Mutating a minibinder against lactoylglutathione lyase

Target, lactoylglutathione lyase: MKMKYTILYVNDVEASIHFYQHVLGFPIKLRVESYVEFDTGDVTLSINSRQDVKEALGLPVPEANQASHTFEIGFVVDDVEQTIASMKKKGVSIIKEPAKKPWGQTVAYVSDPDGHFIEICDAVS

Starting binder: SASEALTRLLRSAARAMREAAERSPEAFERTYRESLERFRRRHAALGGGDVSPESFRFAMASVIARARRRGEADGEDDLDFFRRYL

Backbone model:
């Protein structure tokens, strides 16, 4: 068994493309209508329209303005403070400012356009 | 655009697979494999990378849902097929 995909159901596909491609810097690997895959390494992060998924798959996808708030997606960066400063200039919602943890890692939290929790952290030295 | 070309190919694939499924499970499986391979070749020709069966399925979901919402011919039948077979 291997984890191959994480698929986010999003309200506004163009806003999400801007966040994951432009703000986070992940190239698009595949795009067809509302389905978009980003080049995020070993596991593919992708997005699809909430409406399209609800209709095609019959899944009980919640209405707009409802992120689950029961998971987060973490990204490791070289410089958390610099990354967060850049995101602020781009209008990203900062949930928690960079803070150094007792184990030596700097951690921050931002929100994507749907309110999904995004953890931005560095590697523990 | 590359997205429009892939969209047209997926719409054609959905119809072909639905019609094949009406004939036999073997016809459906053969048409599925041919459709996935054609999608892979077109995506590669447009400069893209490899495409998994899951990526093919997720892309088709979007295409079929939107075709139905637009009121395009076969939209309801293609959606019912997708839900049942994919």
């Amino acid at each position: 068994m291997k984890m191959k995909y994480t698929i986010l159901y999003v309200n506004d596909v163009e806003a999400s493309i801007h966040f994951y491609q432009h703000v986070l810097g992940f190239p698009i690997k595949l795009r067809v209508e509302s389905y978009v895959e980003f080049d995020t390494g070993d596991v593919t992060l992708s997005i699809n329209s909430r409406q399209d998924v609800k209709e095609a798959l019959g899944l009980p996808v919640p209405e707009a303005n409802q992120a689950s708030h029961t998971f987060e997606i973490g990204f490791v960066v070289d410089d958390v403070e610099q990354t967060i400063a850049s995101m602020k200039k781009k209008g990203v919602s900062i949930i928690k400012e960079p803070a150094k943890k007792p184990w030596g890692q700097t951690v921050a939290y931002v929100s994507d356009p749907d309110g999904h929790f995004i953890e931005i952290c560095d590697a523990v030295s | 655009s590359a997205s429009e070309a892939l969209t047209r190919l997926l719409r054609s694939a959905a119809r072909a697979m639905r019609e094949a499924a009406e004939r036999s499970p073997e016809a459906f499986e053969r048409t599925y494999r041919e459709s996935l391979e054609r999608f892979r070749r077109r995506h590669a020709a447009l400069g893209g990378g490899d495409v998994s069966p899951e990526s093919f399925r997720f892309a088709m979901a979007s295409v079929i849902a939107r075709a139905r919402r637009r009121g395009e011919a076969d939209g309801e039948d293609d959606l019912d097929f997708f839900r049942r077979y994919l």

All structures here were modeled, and every effect on binding is a prediction rather than a measurement.

1. The first mutant changed E to F at binder position 54, in helix 3, where E54 had rested against target Y5. The predicted effect on binding was favorable. F54 contacted both Y5 and I7, a hydrophobic strand surface that probably suited a ring better than a charge. This mutant became the parent, the best design so far and the base for further mutations.

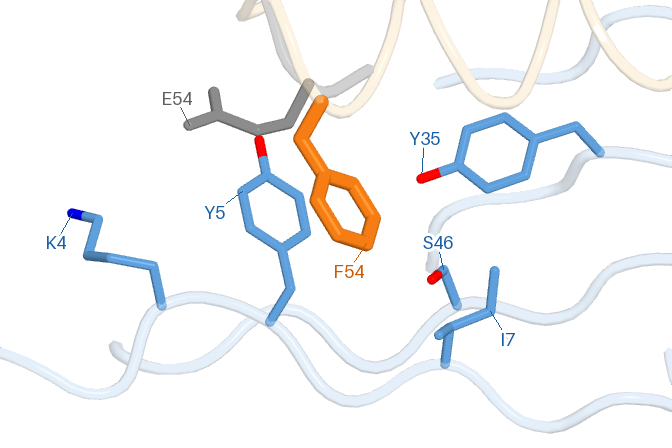
E to F at position 54 near target Y5 and I7, with the old side chain gray, the new one orange and target residues blue. Throughout, dashed lines are the polar contacts of just the one model drawn; the description keeps to bonds found in a majority of the models.

2. Two mutations came together: R to K at position 66 and F to L at position 81. R66 had touched target E33 and formed a salt bridge with D52, while F81 had no steady target contact. With both in place, the binder was predicted to outbind the parent, and it took over that role. K66 kept those contacts and gained a hydrogen bond to target S34, as binder S62 lost one. L81 stayed off the interface, and neither mutation could be credited alone.

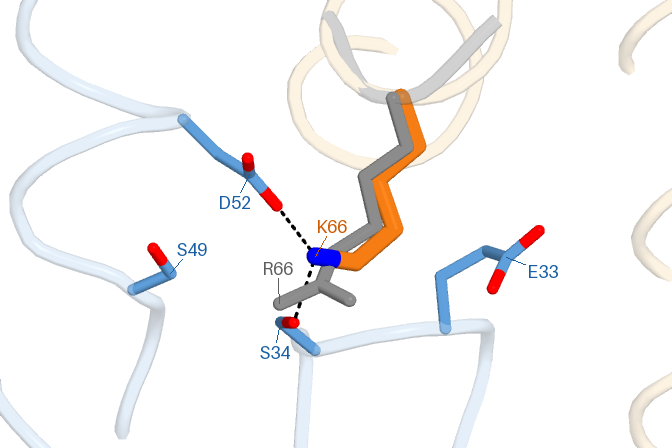
R to K at position 66, with target E33, S34 and D52.

3. Next came F to N at position 58, whose ring had lain against target I7, Y35 and L57. The change was computed to be about neutral for binding, so the parent stayed. N58 lost I7 and L57 but kept Y35 and the hydrogen bond from its own backbone to target N48. The large ring appeared dispensable.

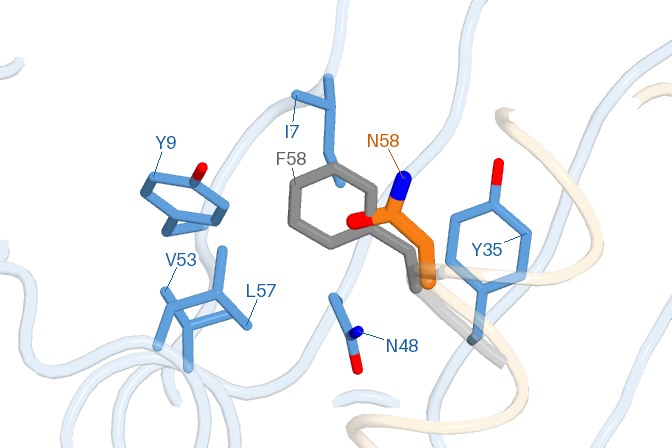
F to N at position 58, with target I7, Y35, N48 and L57.

4. F to L at position 39, in helix 2, replaced a ring that had covered target L30 and V32. Judged against the parent, it conferred no clear change in predicted binding and was not kept. L39 made no steady target contact, but new helix 1 contacts, including a salt bridge from binder R11 to target E33, may have compensated.

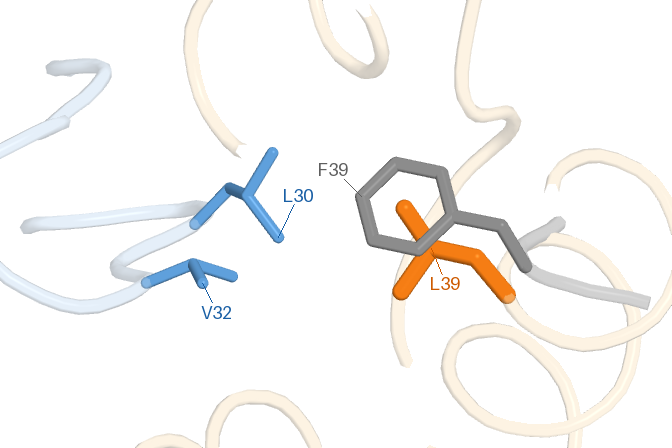
F to L at position 39, with target L30 and V32.

5. This mutant combined A to I at position 59 with A to W at position 61. A59 had sat against target V32, and A61 had only grazed target D52, A56 and L57. Predicted binding was greatly reduced, and the pair was dropped. No reliable bound arrangement emerged, so contacts could not explain the result. One or both larger side chains may have crowded helix 3 off the target.

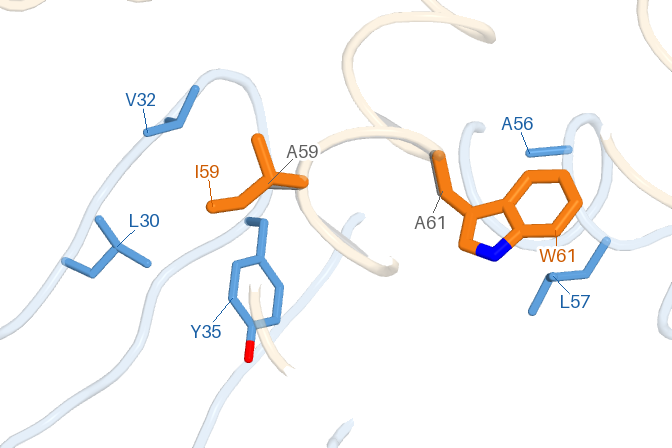
A to I at position 59 and A to W at position 61, with target V32, A56 and L57.

6. R to N at position 70 replaced the arginine that had formed a salt bridge with target E33. The prediction was that binding went down, so R70 stayed. The short, neutral N70 made no steady target contact. Binder K66 paired with E33 instead but lost its hydrogen bond to target S34, and binder S62 lost its bonds to S34 and D52. The long, positive side chain probably helped hold this polar network together.

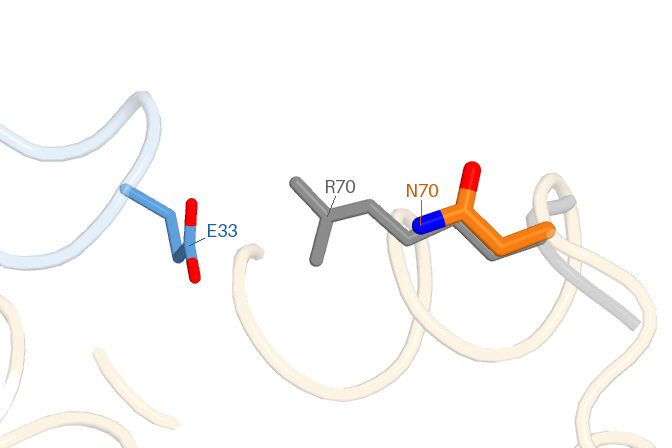
R to N at position 70, with target E33.

7. Y to R at position 32 was paired with F to N at position 58. Binder Y32 had no steady target contact, while F58 had touched target I7, Y35 and L57. The modeled effect on binding was favorable, and this mutant became the parent. R32 also lacked steady contact, and N58 behaved as in mutant 3. Since N58 alone had been neutral, the gain probably came from R32 or the combination. It may have been indirect, as binder S3 now met target R31 and binder R11 paired with target E33.

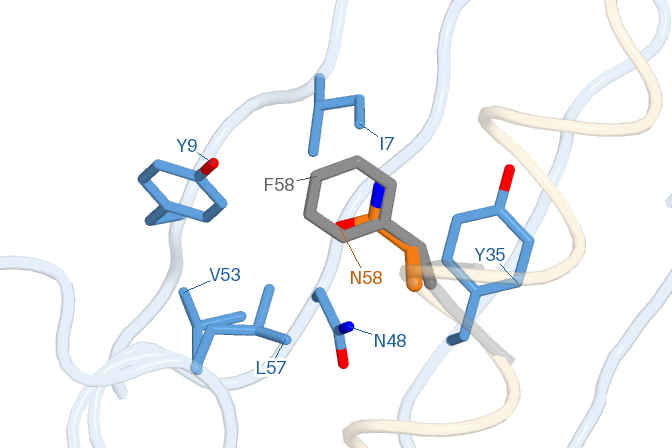
F to N at position 58, with target Y35, N48 and their neighbors.

8. F to L at position 39 was tried on the new parent, where F39 touched target L30. With L39 in place, the binder was predicted to underperform the parent, so F39 stayed. Leucine again made no steady contact, and this time no new contacts arose to offset the loss. A mutation tolerated in one background could evidently be costly in another.

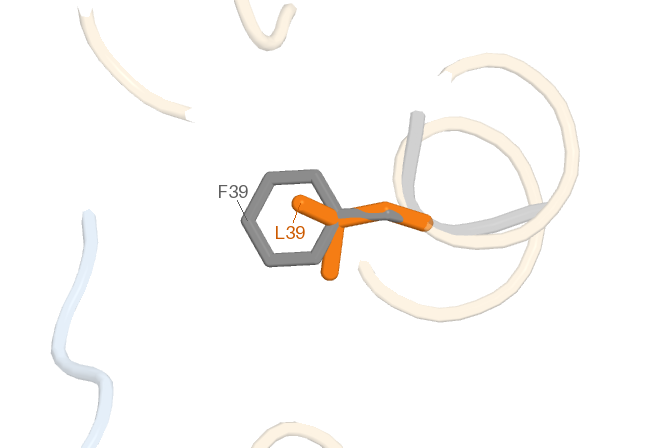
F to L at position 39, with the old binder laid onto the new pose and no target residue close enough to draw.

9. V to A at position 63 came with A to E at position 65. V63 had brushed target V32 and E33, and A65 had rested on target D52. The change hurt predicted binding badly and was discarded. A63 remained marginal, but E65 brought a negative charge close to target D52 and E55, and binder R69 lost its salt bridge to E55. Repulsion was a likely cause, although the mutations were not separated.

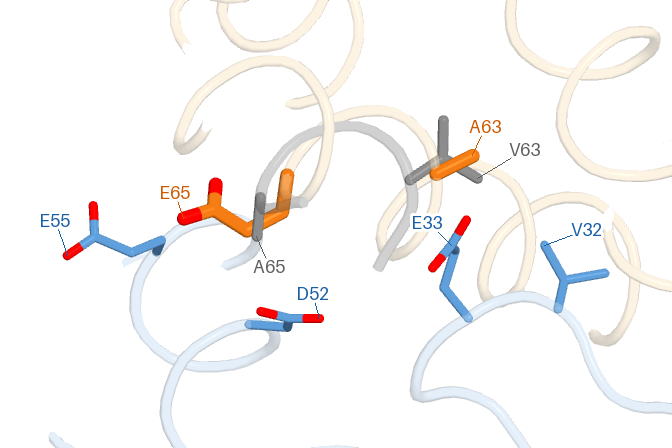
V to A at position 63 and A to E at position 65, with target V32, E33, D52 and E55.

10. This mutant carried H to R at position 43 and A to M at position 61. H43 had hydrogen-bonded to target E37, and A61 had touched target L57. Judged against the parent, the pair conferred greatly diminished binding in the model and was rejected. R43 formed a salt bridge with E37 but sat near the positive target K29, while M61 met target A56 and L57. Repulsion, crowding or both may have outweighed the added contacts.

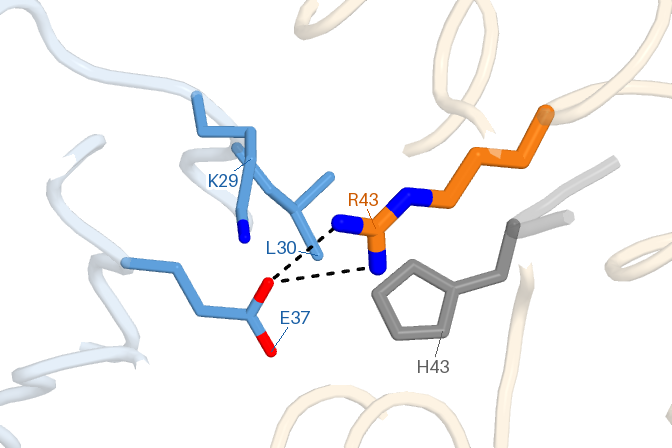
H to R at position 43, with target K29, L30 and E37.

11. N to R at position 58 altered the residue that had touched target Y35 and bonded through its backbone to N48. Binding was predicted to be reduced, so N58 stayed. R58 reached target I7 as well as Y35 but lacked the N48 bond, which both F and N had made. That loss, or a charge on a hydrophobic surface, could account for the result.

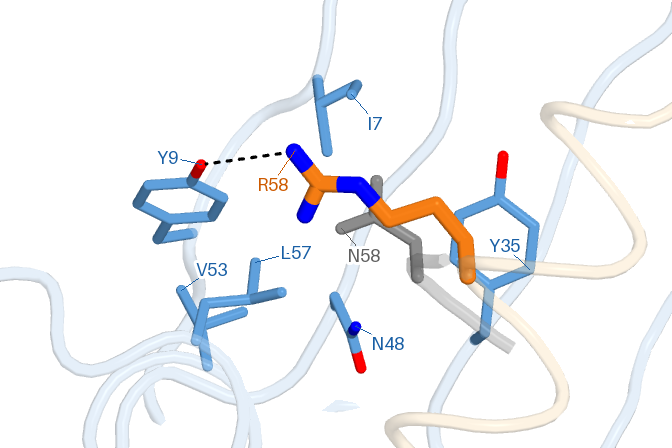
N to R at position 58, with target I7, Y35 and N48.

12. A to E at position 65 was combined with R to K at position 68. A65 had contacted target D52, and R68 had formed a salt bridge with target E55. The computed call was that binding went down, and the parent stood. K68 preserved the bridge, and E65 hydrogen-bonded to the target backbone at E55 and A56. As in mutant 9, however, E65 lay near the E55 charge and binder R69 lost its bridge there, again suggesting that an acid was unwelcome.

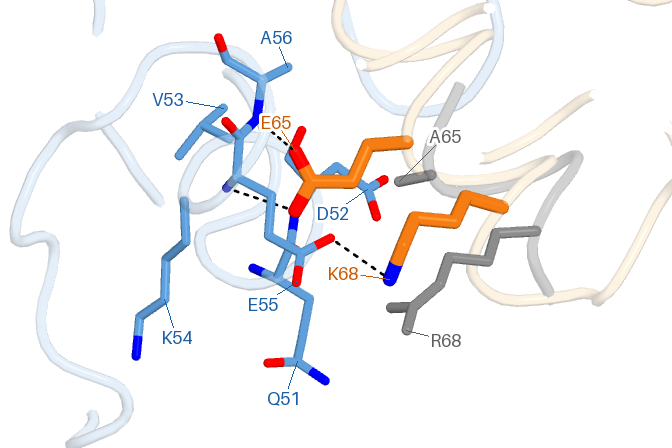
A to E at position 65 and R to K at position 68, with target D52, E55 and A56.

13. L to F at position 6 accompanied A to L at position 61. L6 had touched target L30, and A61 target L57. The predicted effect on binding was unfavorable, and neither was kept. F6 met target V32 instead, and helix 1 lost its contacts with target R31. L61 spread over target D52, V53, A56 and L57. Each enlargement of position 61 had fared poorly, hinting at limited room, though each came with a second mutation.

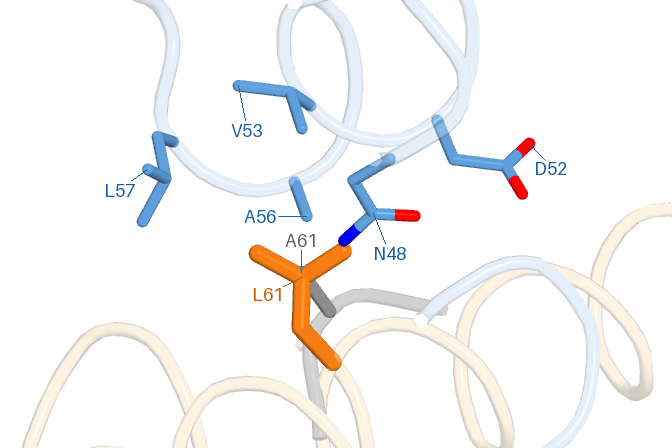
A to L at position 61, with target D52, V53, A56 and L57.

14. V to S at position 51, in a loop, came with N to W at position 58. V51 had lain against target K4 and Y5, and N58 had engaged target Y35 and N48. With these in place, the modeled binder underperformed the parent, which was retained. S51 lost steady contact, while W58 covered target I7, Y35, V53 and L57 but lacked the N48 bond. Either loss might have outweighed the broader packing.

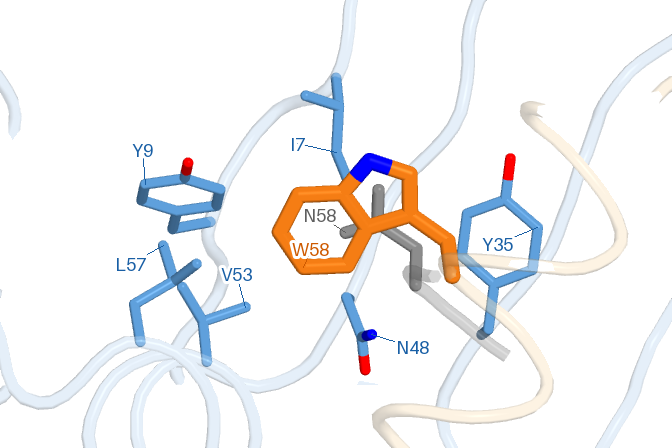
N to W at position 58, with target I7, Y35, V53 and L57.

15. N to I at position 58 was paired with L to F at position 79, in helix 4. N58 had contacted target Y35 and N48, and L79 target E55. The change severely hurt predicted binding and was set aside. F79 added target A56, while I58 kept only Y35, and helix 1 lost its contacts with target R31. The missing N48 bond fitted the earlier pattern, but F79 may have shared the blame.

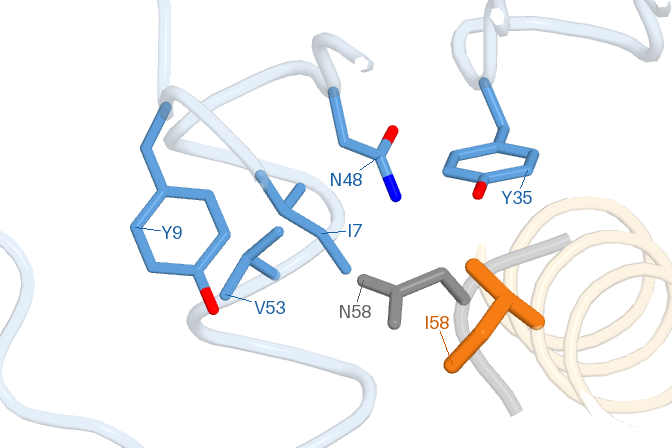
N to I at position 58, with target Y35 and N48.

16. This mutant changed P to E at position 53 and L to F at position 86. P53, early in helix 3, had no steady target contact, and the terminal L86 had only skimmed target L57. Judged against the parent, the pair conferred improved predicted binding and was carried forward. Neither new residue held a steady target contact, so direct interactions did not explain the gain. A small repositioning may have helped: binder V51 met target L30, and binder S62 and K66 regained hydrogen bonds to target D52 and S34, respectively, although helix 1 lost some contacts.

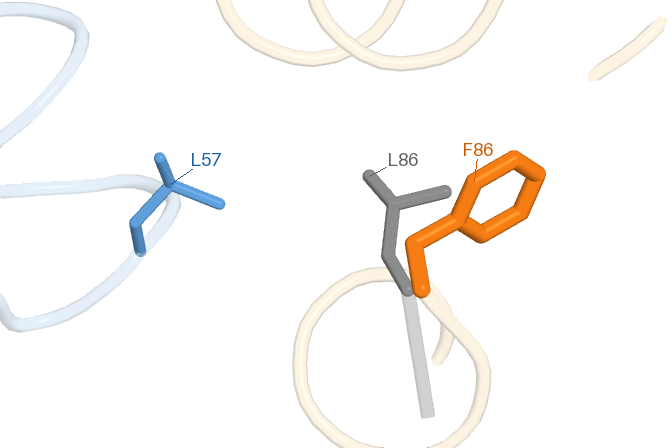
L to F at position 86, with target L57.

17. F to W at position 54 came with S to T at position 62. F54 had covered target Y5 and I7, and S62 had hydrogen-bonded to target D52 and the S34 backbone. Binding after these mutations was predicted to be reduced, so the parent stayed. W54 reached no new partners. T62 traded both serine bonds for one to target N48, while binder N58 and K66 lost their bonds to N48 and S34. The disturbed network was a plausible cause, though W54 could not be excluded.

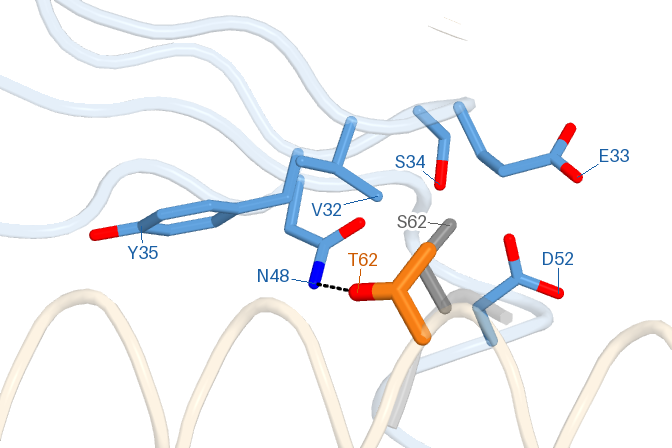
S to T at position 62, with target S34, Y35, N48 and D52.

The best design overall was mutant 16, predicted to bind far better than the start and with a confidently modeled interface. It carried R32, E53, F54, N58, K66, L81 and F86.

Final binder: SASEALTRLLRSAARAMREAAERSPEAFERTRRESLERFRRRHAALGGGDVSEFSFRNAMASVIAKARRRGEADGEDDLDLFRRYF

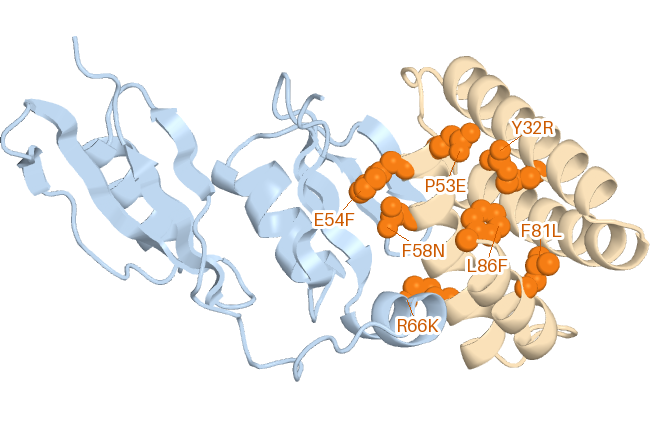
The final complex, with the target pale blue, the binder pale orange and side chains that differ from the start as orange spheres.

The predictions favored a binder whose helix 3 matched two kinds of target surface. On the hydrophobic strands, they favored F54 over target Y5 and I7, supported by binder F39, L6 and A59 around target L30 and V32. At the acidic target residues E33, D52 and E55, they favored long, positive side chains, supplied by binder K66, R68, R69 and R70. Between these surfaces, binder S62 bonded to target S34 and D52, and position 58 did best as N or F, both of which kept the backbone bond to target N48.

The predictions argued against removing the charge at binder position 70 or placing R at 58. Less certainly, because the mutations came in pairs, they disfavored an acid at 65, R at 43 and bulk in place of A59 or A61. Extra contacts alone did not ensure better predicted binding, and often came at the cost of existing hydrogen bonds or salt bridges.